Researcher: A phenylalanine in a loop between helices marks this site on the target, a bacterial four helix bundle protein. The binder is a nanobody.

Target: MKRDIVERTYSLALRIIKFVKTLPKETSVFVLGRQLVASGTSIAANVEEAQGAFSKDDFIYKMQTAFKEALETNLWLRLIFDAKLSDASELKSLLQESTEIKKILASIVKNSKK

Starting nanobody: QVQLVESGGGVVQPGRSLRLSCAASGFISSITAMGWYRQAPGKQRELVARISITRDITNYADSVKGRFTISRDNSKNTMYLQMNSLKPEDTAVYYCAAGVIDPLFQFSSYWGQGTQVTVSS

Predicted structure:
């Protein structure tokens, strides 16, 4: 939990892009994979935008958005796991990292409002 | 506890160039971004350019894209704005800004005093 959140969210986005390529090539899986990539990369995008904030309200808004995207990302990964669409060790690792990032983002939003 | 000092403003003719500098001092280790804002008389302060410290990702206002370049020198904790092909509408007070996230994830922003840029024939 001491790693830079900017680096961790960027790395998560890259791992998600690579992971989705390993999913089964079926129409319903394509839809799920597209949603996962969209939400997963949006975490990093919003964290990066928050780093460029020059007001507290803008910073909080961007970090809140990143948190919401992390919740969505975690949901898509859980669905892939529970629907048995992948048994790769990378999926379990992504589930763990997205959960940790979600918790870090929640804490940042809480502390920023103080 | 971050101080920002701008320099490099002045009066120039249209089409000429200026280079603004912003030196950061104090507790600079928590700076996450630096940028330039400008405010013309009677107008709201607007973002001109910004750079994130982690990946040197830059963003520009549409009105300055292709003419202005933001950069920084890591060894000097100094940010620059290279302003080429200056136009009268670039006339404004230019402010350096820094965003800071402390170890407790508290956000603060810091601003310089501003430097005047005047573009007139």

How do they meet?

Modeller: All structures and outcomes here come from computational predictions of the interface, not from measurement. Numbering is sequential along each chain rather than by an antibody scheme. That phenylalanine, target Phe54, is surrounded by binder Ala33, Tyr37, Arg50, Ala97, Phe107 and Ser109, while the binder's CDR loops also reach the neighbouring helices.

Researcher: What happens with I57R in CDR2, plus Q106E and F107Y in CDR3?

Modeller: Predicted binding is reduced. In the starting design, our baseline, binder Ile57 rests against target Glu48, Gln106 hydrogen-bonds to the backbone of target Asn111, and Phe107 covers target Ala53 through Lys56 and Phe59. All three become more polar, but the variant has no reliable pose to show which change matters.

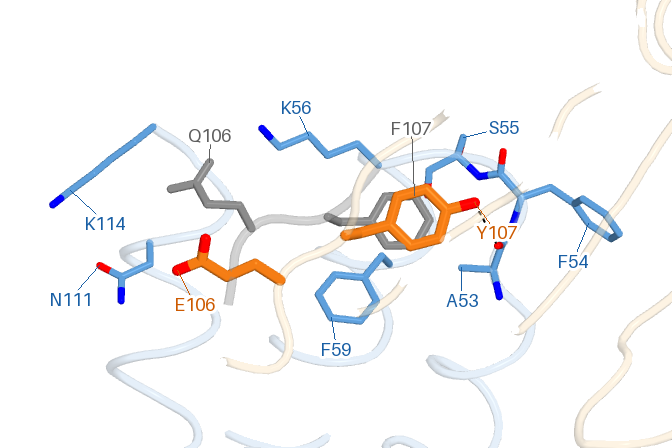
F107Y and Q106E near target Phe54, Phe59 and Asn111, with old side chains gray, new ones orange and target residues blue. Only one of the repeated predictions is pictured each time, with dashes for its possible hydrogen bonds; the text counts only contacts that most of the models share.

Researcher: And R55K, I101A and F105D?

Modeller: This variant ranks lower. Binder Arg55 normally lies against target Tyr10 and forms a salt bridge with Glu48, while binder Ile101 and Phe105 meet target Phe59 and Ile108, respectively. Shrinking one hydrophobic side chain and charging another may cost packing, though the new arrangement is uncertain.

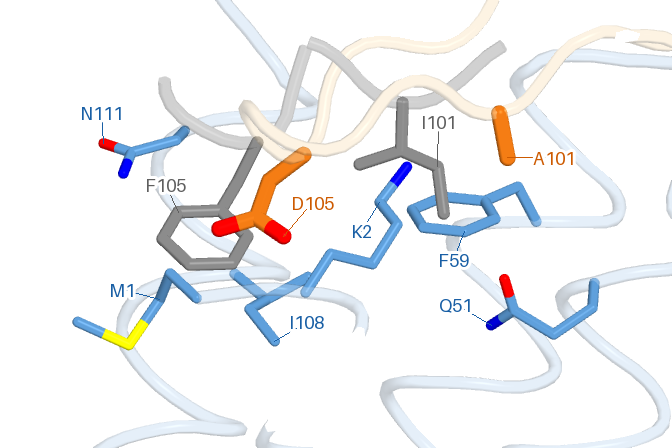
F105D and I101A with target Gln51, Phe59 and Ile108.

Researcher: What about G99R and F105R, both in CDR3?

Modeller: The pair is predicted to be damaging. Binder Gly99 just grazes target Ala53 and Phe54, so arginine might crowd that loop. The other arginine replaces the ring lying on target Ile108. Neither can be placed with confidence.

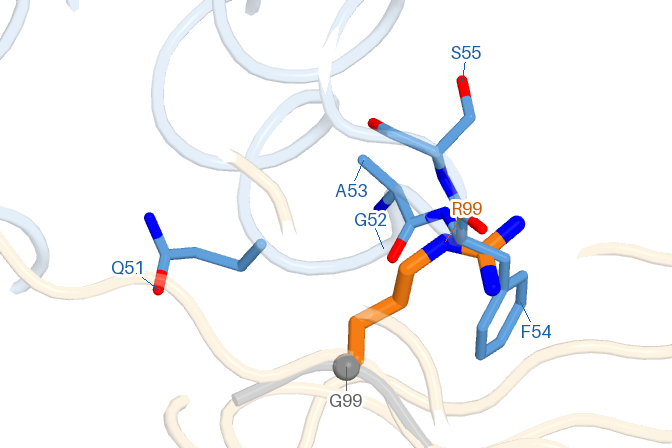
G99R overlaid on the baseline pose, beside target Ala53 and Phe54.

Researcher: How do Q106E and S109D fare?

Modeller: Predicted affinity decreases. Binder Gln106 and Ser109 hydrogen-bond to the target backbone at Asn111 and Phe54, respectively. Carboxylates cannot donate hydrogen bonds and are costly to bury, a plausible explanation that lacks a dependable pose to support it.

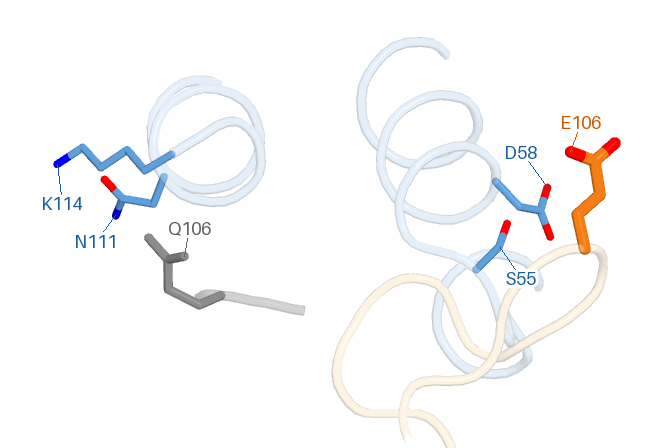
Q106E overlaid on the baseline pose, near target Asn111 and Lys114.

Researcher: What of G35M in CDR1, with R55H and F105H?

Modeller: It ranks worse, and its placement is unresolved. Methionine adds bulk where binder Gly35 brushes target Phe54. The mostly neutral histidines replace the binder's salt bridge partner for target Glu48 and its hydrophobic partner for target Ile108. Any of these could contribute.

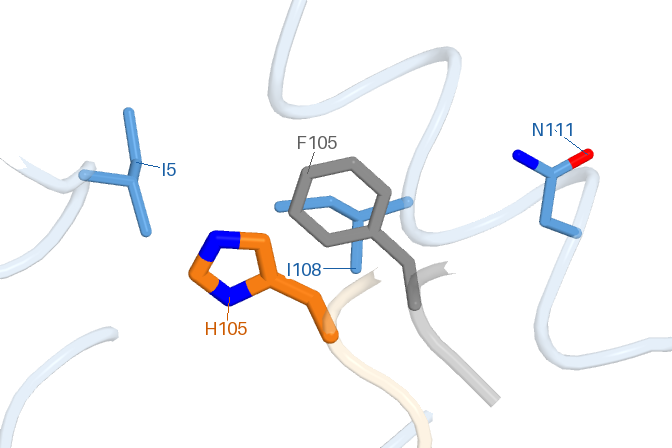
F105H with target Ile5, Ile108 and Asn111.

Researcher: And T54L in CDR2, with Q106E?

Modeller: Predicted binding is reduced. Binder Thr54 only skims target Val6, and whether leucine reaches further, or Glu106 keeps the bond to target Asn111, is unclear. Q106E recurs in lower-ranking variants, but never alone. The starting design remains the baseline.

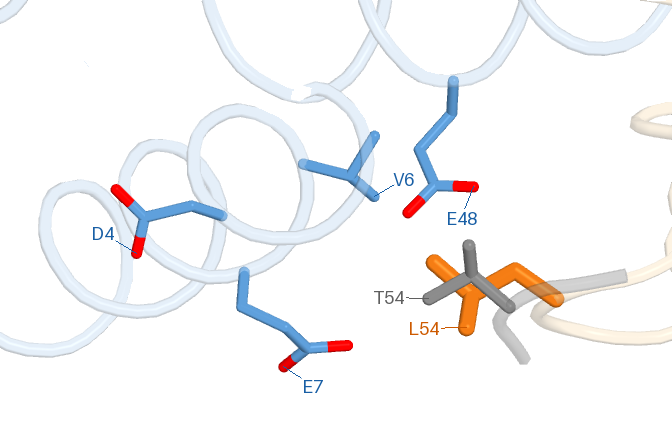
T54L near target Val6, Glu7 and Glu48.

Researcher: What do S30P, T54V and F107L do?

Modeller: Predicted binding is improved, and all three enter the baseline. Binder Leu107 keeps phenylalanine's contacts with target Ala53, Phe54, Ser55 and Phe59, though not Lys56 here, suggesting that this patch needs no aromatic ring. Binder Val54 still skims target Val6, and position 30 in CDR1 makes no lasting contact either way. Elsewhere, binder Arg55 gains a salt bridge to target Glu7 and binder Phe105 reaches target Phe59, while binder Thr32 loses its hydrogen bond to the backbone of target Gln51. No single substitution can take the credit.

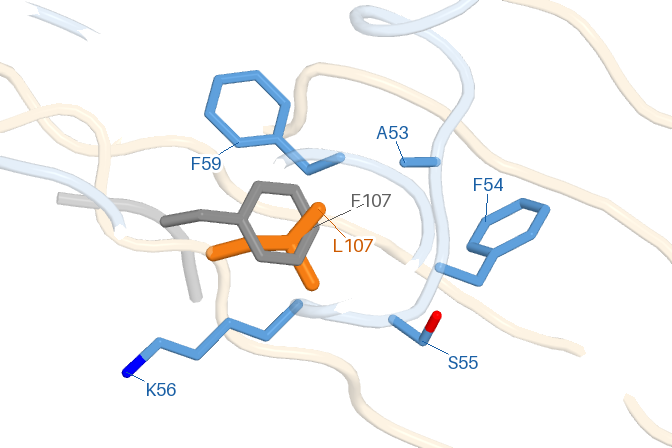
F107L beside target Ala53 through Lys56 and Phe59.

Researcher: How about S52I in CDR2, with Q106R?

Modeller: This variant ranks far higher and becomes the baseline. Where binder Ser52 hardly reaches the target, isoleucine packs against target Gln51 and Gly52. Glycine leaves the helix surface open, and a larger nonpolar side chain may fill that space. Binder Arg106 gives up glutamine's hydrogen bond and only brushes target Asn111 and Lys114. Binder Arg50 also gains a salt bridge to target Glu49, and binder Ser109 settles against target Phe54. The contacts point toward Ile52, but the two substitutions are not separated.

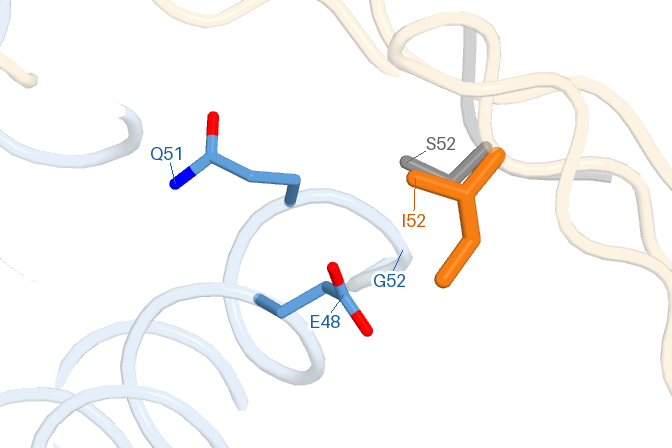
S52I with target Glu48, Gln51 and Gly52.

Researcher: What follows from A98F, L107E and S109L in CDR3?

Modeller: Predicted affinity decreases sharply. All three positions border target Phe54, with binder Ala98 only just in reach. Glutamate puts charge where binder Leu107 packs, and leucine removes the hydrogen-bonding hydroxyl of binder Ser109. The fit around the target loop probably suffers, though no trustworthy pose emerges.

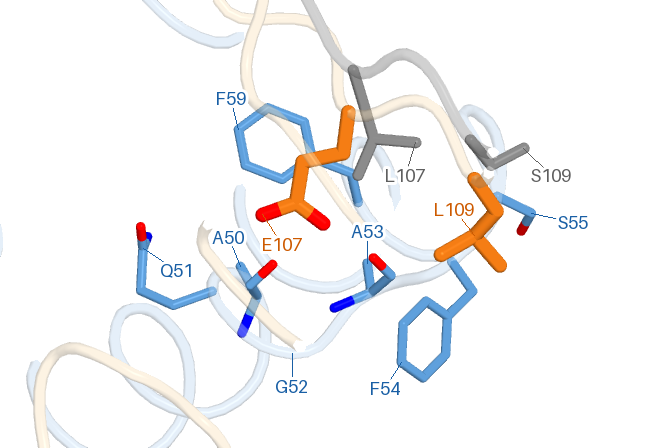
L107E and S109L overlaid on the baseline pose, around target Phe54 and Phe59.

Researcher: And I52S, L104I and R106E?

Modeller: That ranks far worse, with no settled geometry. Serine withdraws the bulk covering target Gln51 and Gly52, whereas binder Leu104 and Arg106 have only glancing contact with target Asn111. This fits a role for Ile52, although reversing the charge at binder position 106, near target Lys114, could also matter.

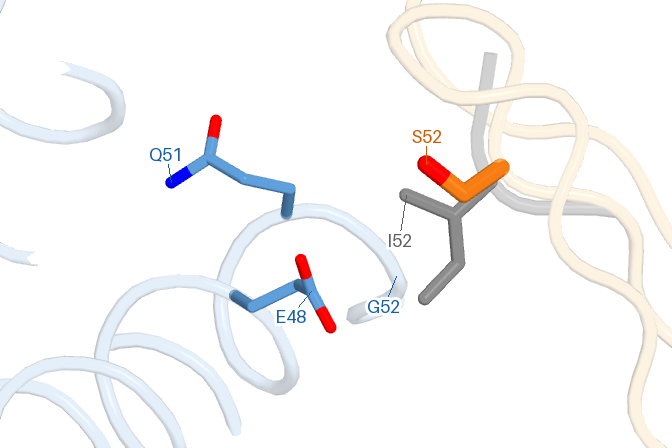
I52S overlaid on the baseline pose, by target Glu48, Gln51 and Gly52.

Researcher: What about I52T, L104Y and R106S at those same positions?

Modeller: Predicted binding is greatly reduced. Threonine branches like isoleucine but is smaller and polar, so it may cover target Gln51 and Gly52 poorly. The pose is doubtful, and the two substitutions near target Asn111 cannot be excluded as causes.

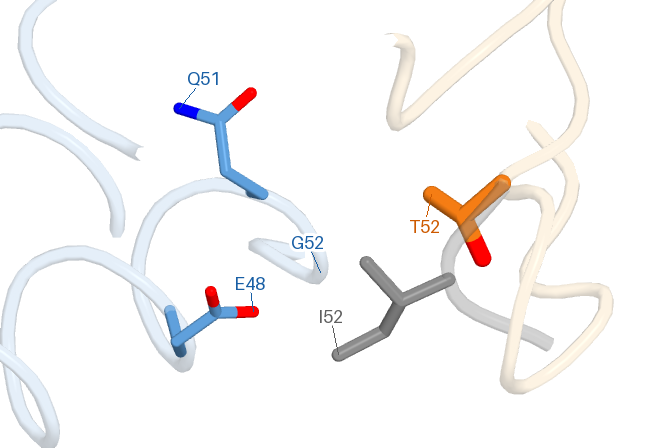
I52T beside target Glu48, Gln51 and Gly52.

Researcher: How does T32Y in CDR1 do with G99F?

Modeller: Together they are predicted to be severely damaging. In the baseline, binder Thr32 lightly touches target Gln51, and binder Gly99 sits by target Ala53 and Phe54. Light contact need not mean spare room, so the rings may clash, though their positions are uncertain.

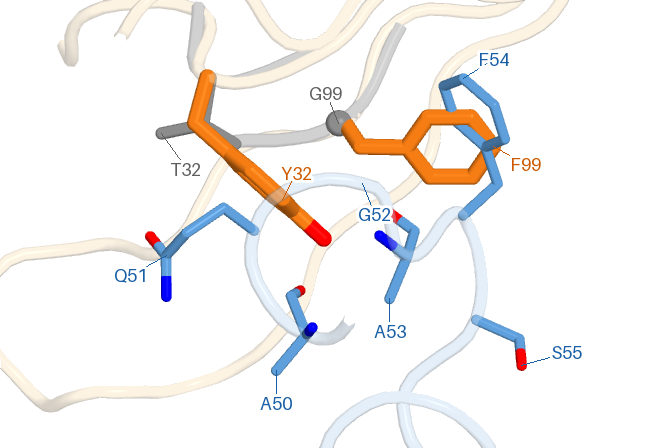
T32Y and G99F overlaid on the baseline pose, near target Gln51, Ala53 and Phe54.

Researcher: And T32P, R50G and A97L?

Modeller: The variant ranks far lower and cannot be placed reliably. Binder Arg50, in CDR2, pairs with target Glu49, hydrogen-bonds to the backbone of target Gly52, and lies against that glycine and Phe54. R50G removes the whole side chain. Proline might also distort CDR1, and leucine might crowd target Phe54 where binder Ala97 fits.

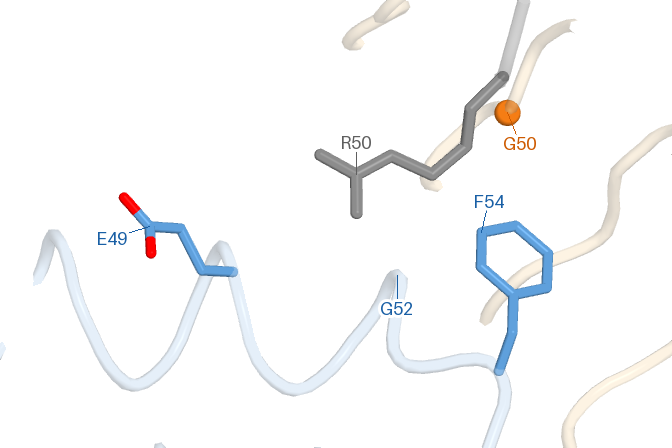
R50G with target Glu49, Gly52 and Phe54.

Researcher: What is the effect of R55T, A98S and L107I?

Modeller: There is a large decrease in predicted affinity. Binder Thr55 trades the salt bridge with target Glu48 for a hydrogen bond and packing, and loses target Tyr10. Binder Ser98 grazes target Phe54 as alanine does. Binder Ile107 keeps target Ala53, Lys56 and Phe59, which leucine also contacts in this baseline, but loses Phe54 and Ser55. Branching closer to the backbone may suit that loop poorly, though its share of the effect is unknown.

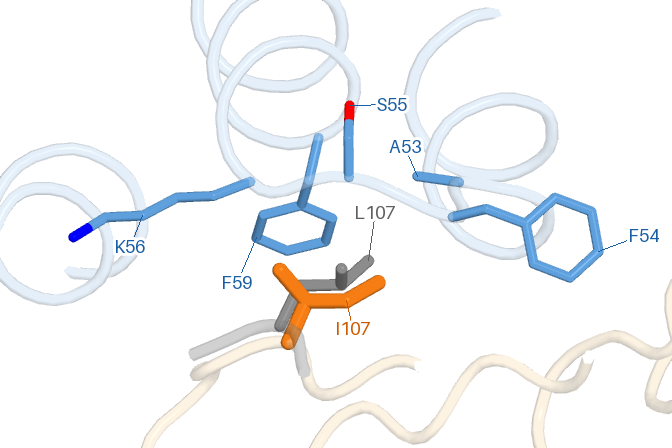
L107I beside target Ala53 through Lys56 and Phe59.

Researcher: How about V54Y, L104V and S109T?

Modeller: Predicted binding is essentially unchanged, so the baseline stays. Binder Tyr54 packs against target Val6, as valine now does, and adds a hydrogen bond to target Glu7. Binder Thr109 retains a hydroxyl and both of serine's interactions with target Phe54, while binder Val104 remains marginal at target Asn111. Binder Arg55 loses its packing with target Tyr10 and its salt bridge to Glu48, so gains and losses may cancel.

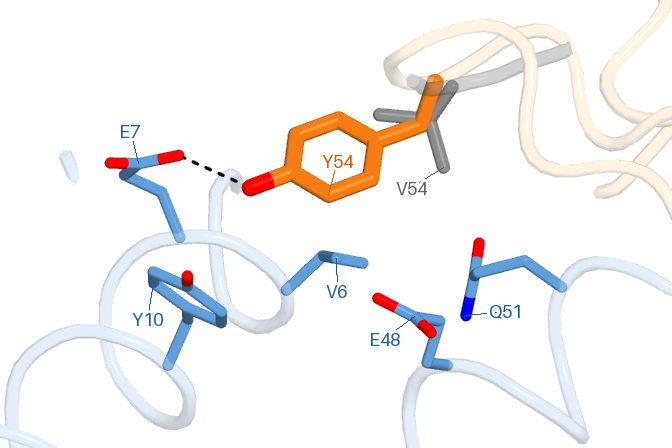
V54Y with target Val6, Glu7, Tyr10 and Glu48.

Researcher: And I57T, V100T and F105G?

Modeller: This variant ranks better, and all three are carried forward. Binder Thr57 loses isoleucine's contact with target Glu48, and position 100 in CDR3 has no stable contact before or after. Binder Phe105 packs against target Ile5, Phe59 and Ile108, whereas glycine only skims that area. Meanwhile, binder Arg55 gains packing with target Glu48, and binder Arg106 with target Asn111. Smaller neighbours may let the arginines settle, but the contacts do not fully explain the gain.

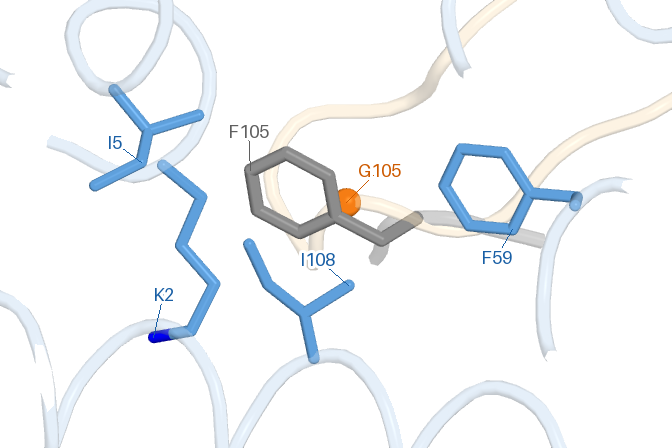
F105G near target Lys2, Ile5, Phe59 and Ile108.

Researcher: Which design is best overall?

Modeller: That one, carrying S30P, S52I, T54V, I57T, V100T, F105G, Q106R and F107L. It ranks far higher than the start, and its interface is confidently predicted.

Final nanobody: QVQLVESGGGVVQPGRSLRLSCAASGFISPITAMGWYRQAPGKQRELVARIIIVRDTTNYADSVKGRFTISRDNSKNTMYLQMNSLKPEDTAVYYCAAGTIDPLGRLSSYWGQGTQVTVSS

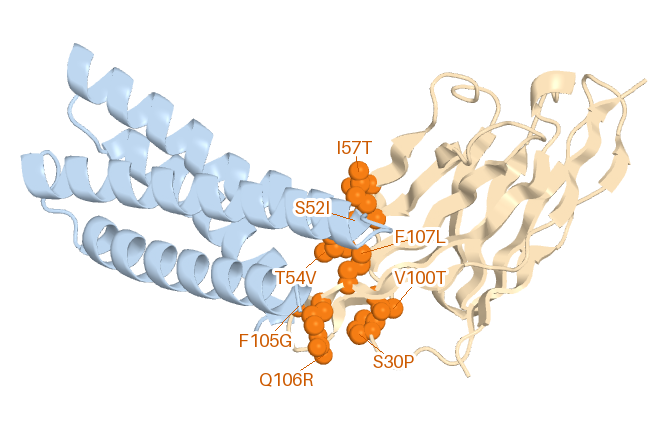
The final complex, with the target pale blue, the binder pale orange and side chains that differ from the start as orange spheres.

Researcher: So what does this target want from a binder?

Modeller: The predictions favor a close fit around target Phe54 and the exposed backbone nearby. On the binder, that means small Ala33 and Ala97, aromatic framework Tyr37, leucine at 107, and a small hydroxyl side chain, serine or threonine, at 109. They also favor hydrophobic Ile52 over target Gln51 and Gly52, and binder Ile101 against target Phe59. Binder Arg50 and Arg55 complement the target's acidic Glu49, Glu48 and Glu7, although the Glu48 bridge appears replaceable. Binder position 105 needs no ring, and the best design has arginine at 106.

Bulk at binder positions 35 and 97 through 99, acids at 105, 106, 107 or 109, small polar residues at 52, and removal of Arg50 all accompany reduced predicted binding. Each occurs alongside other substitutions, so the evidence is indirect, but the predictions favor avoiding them.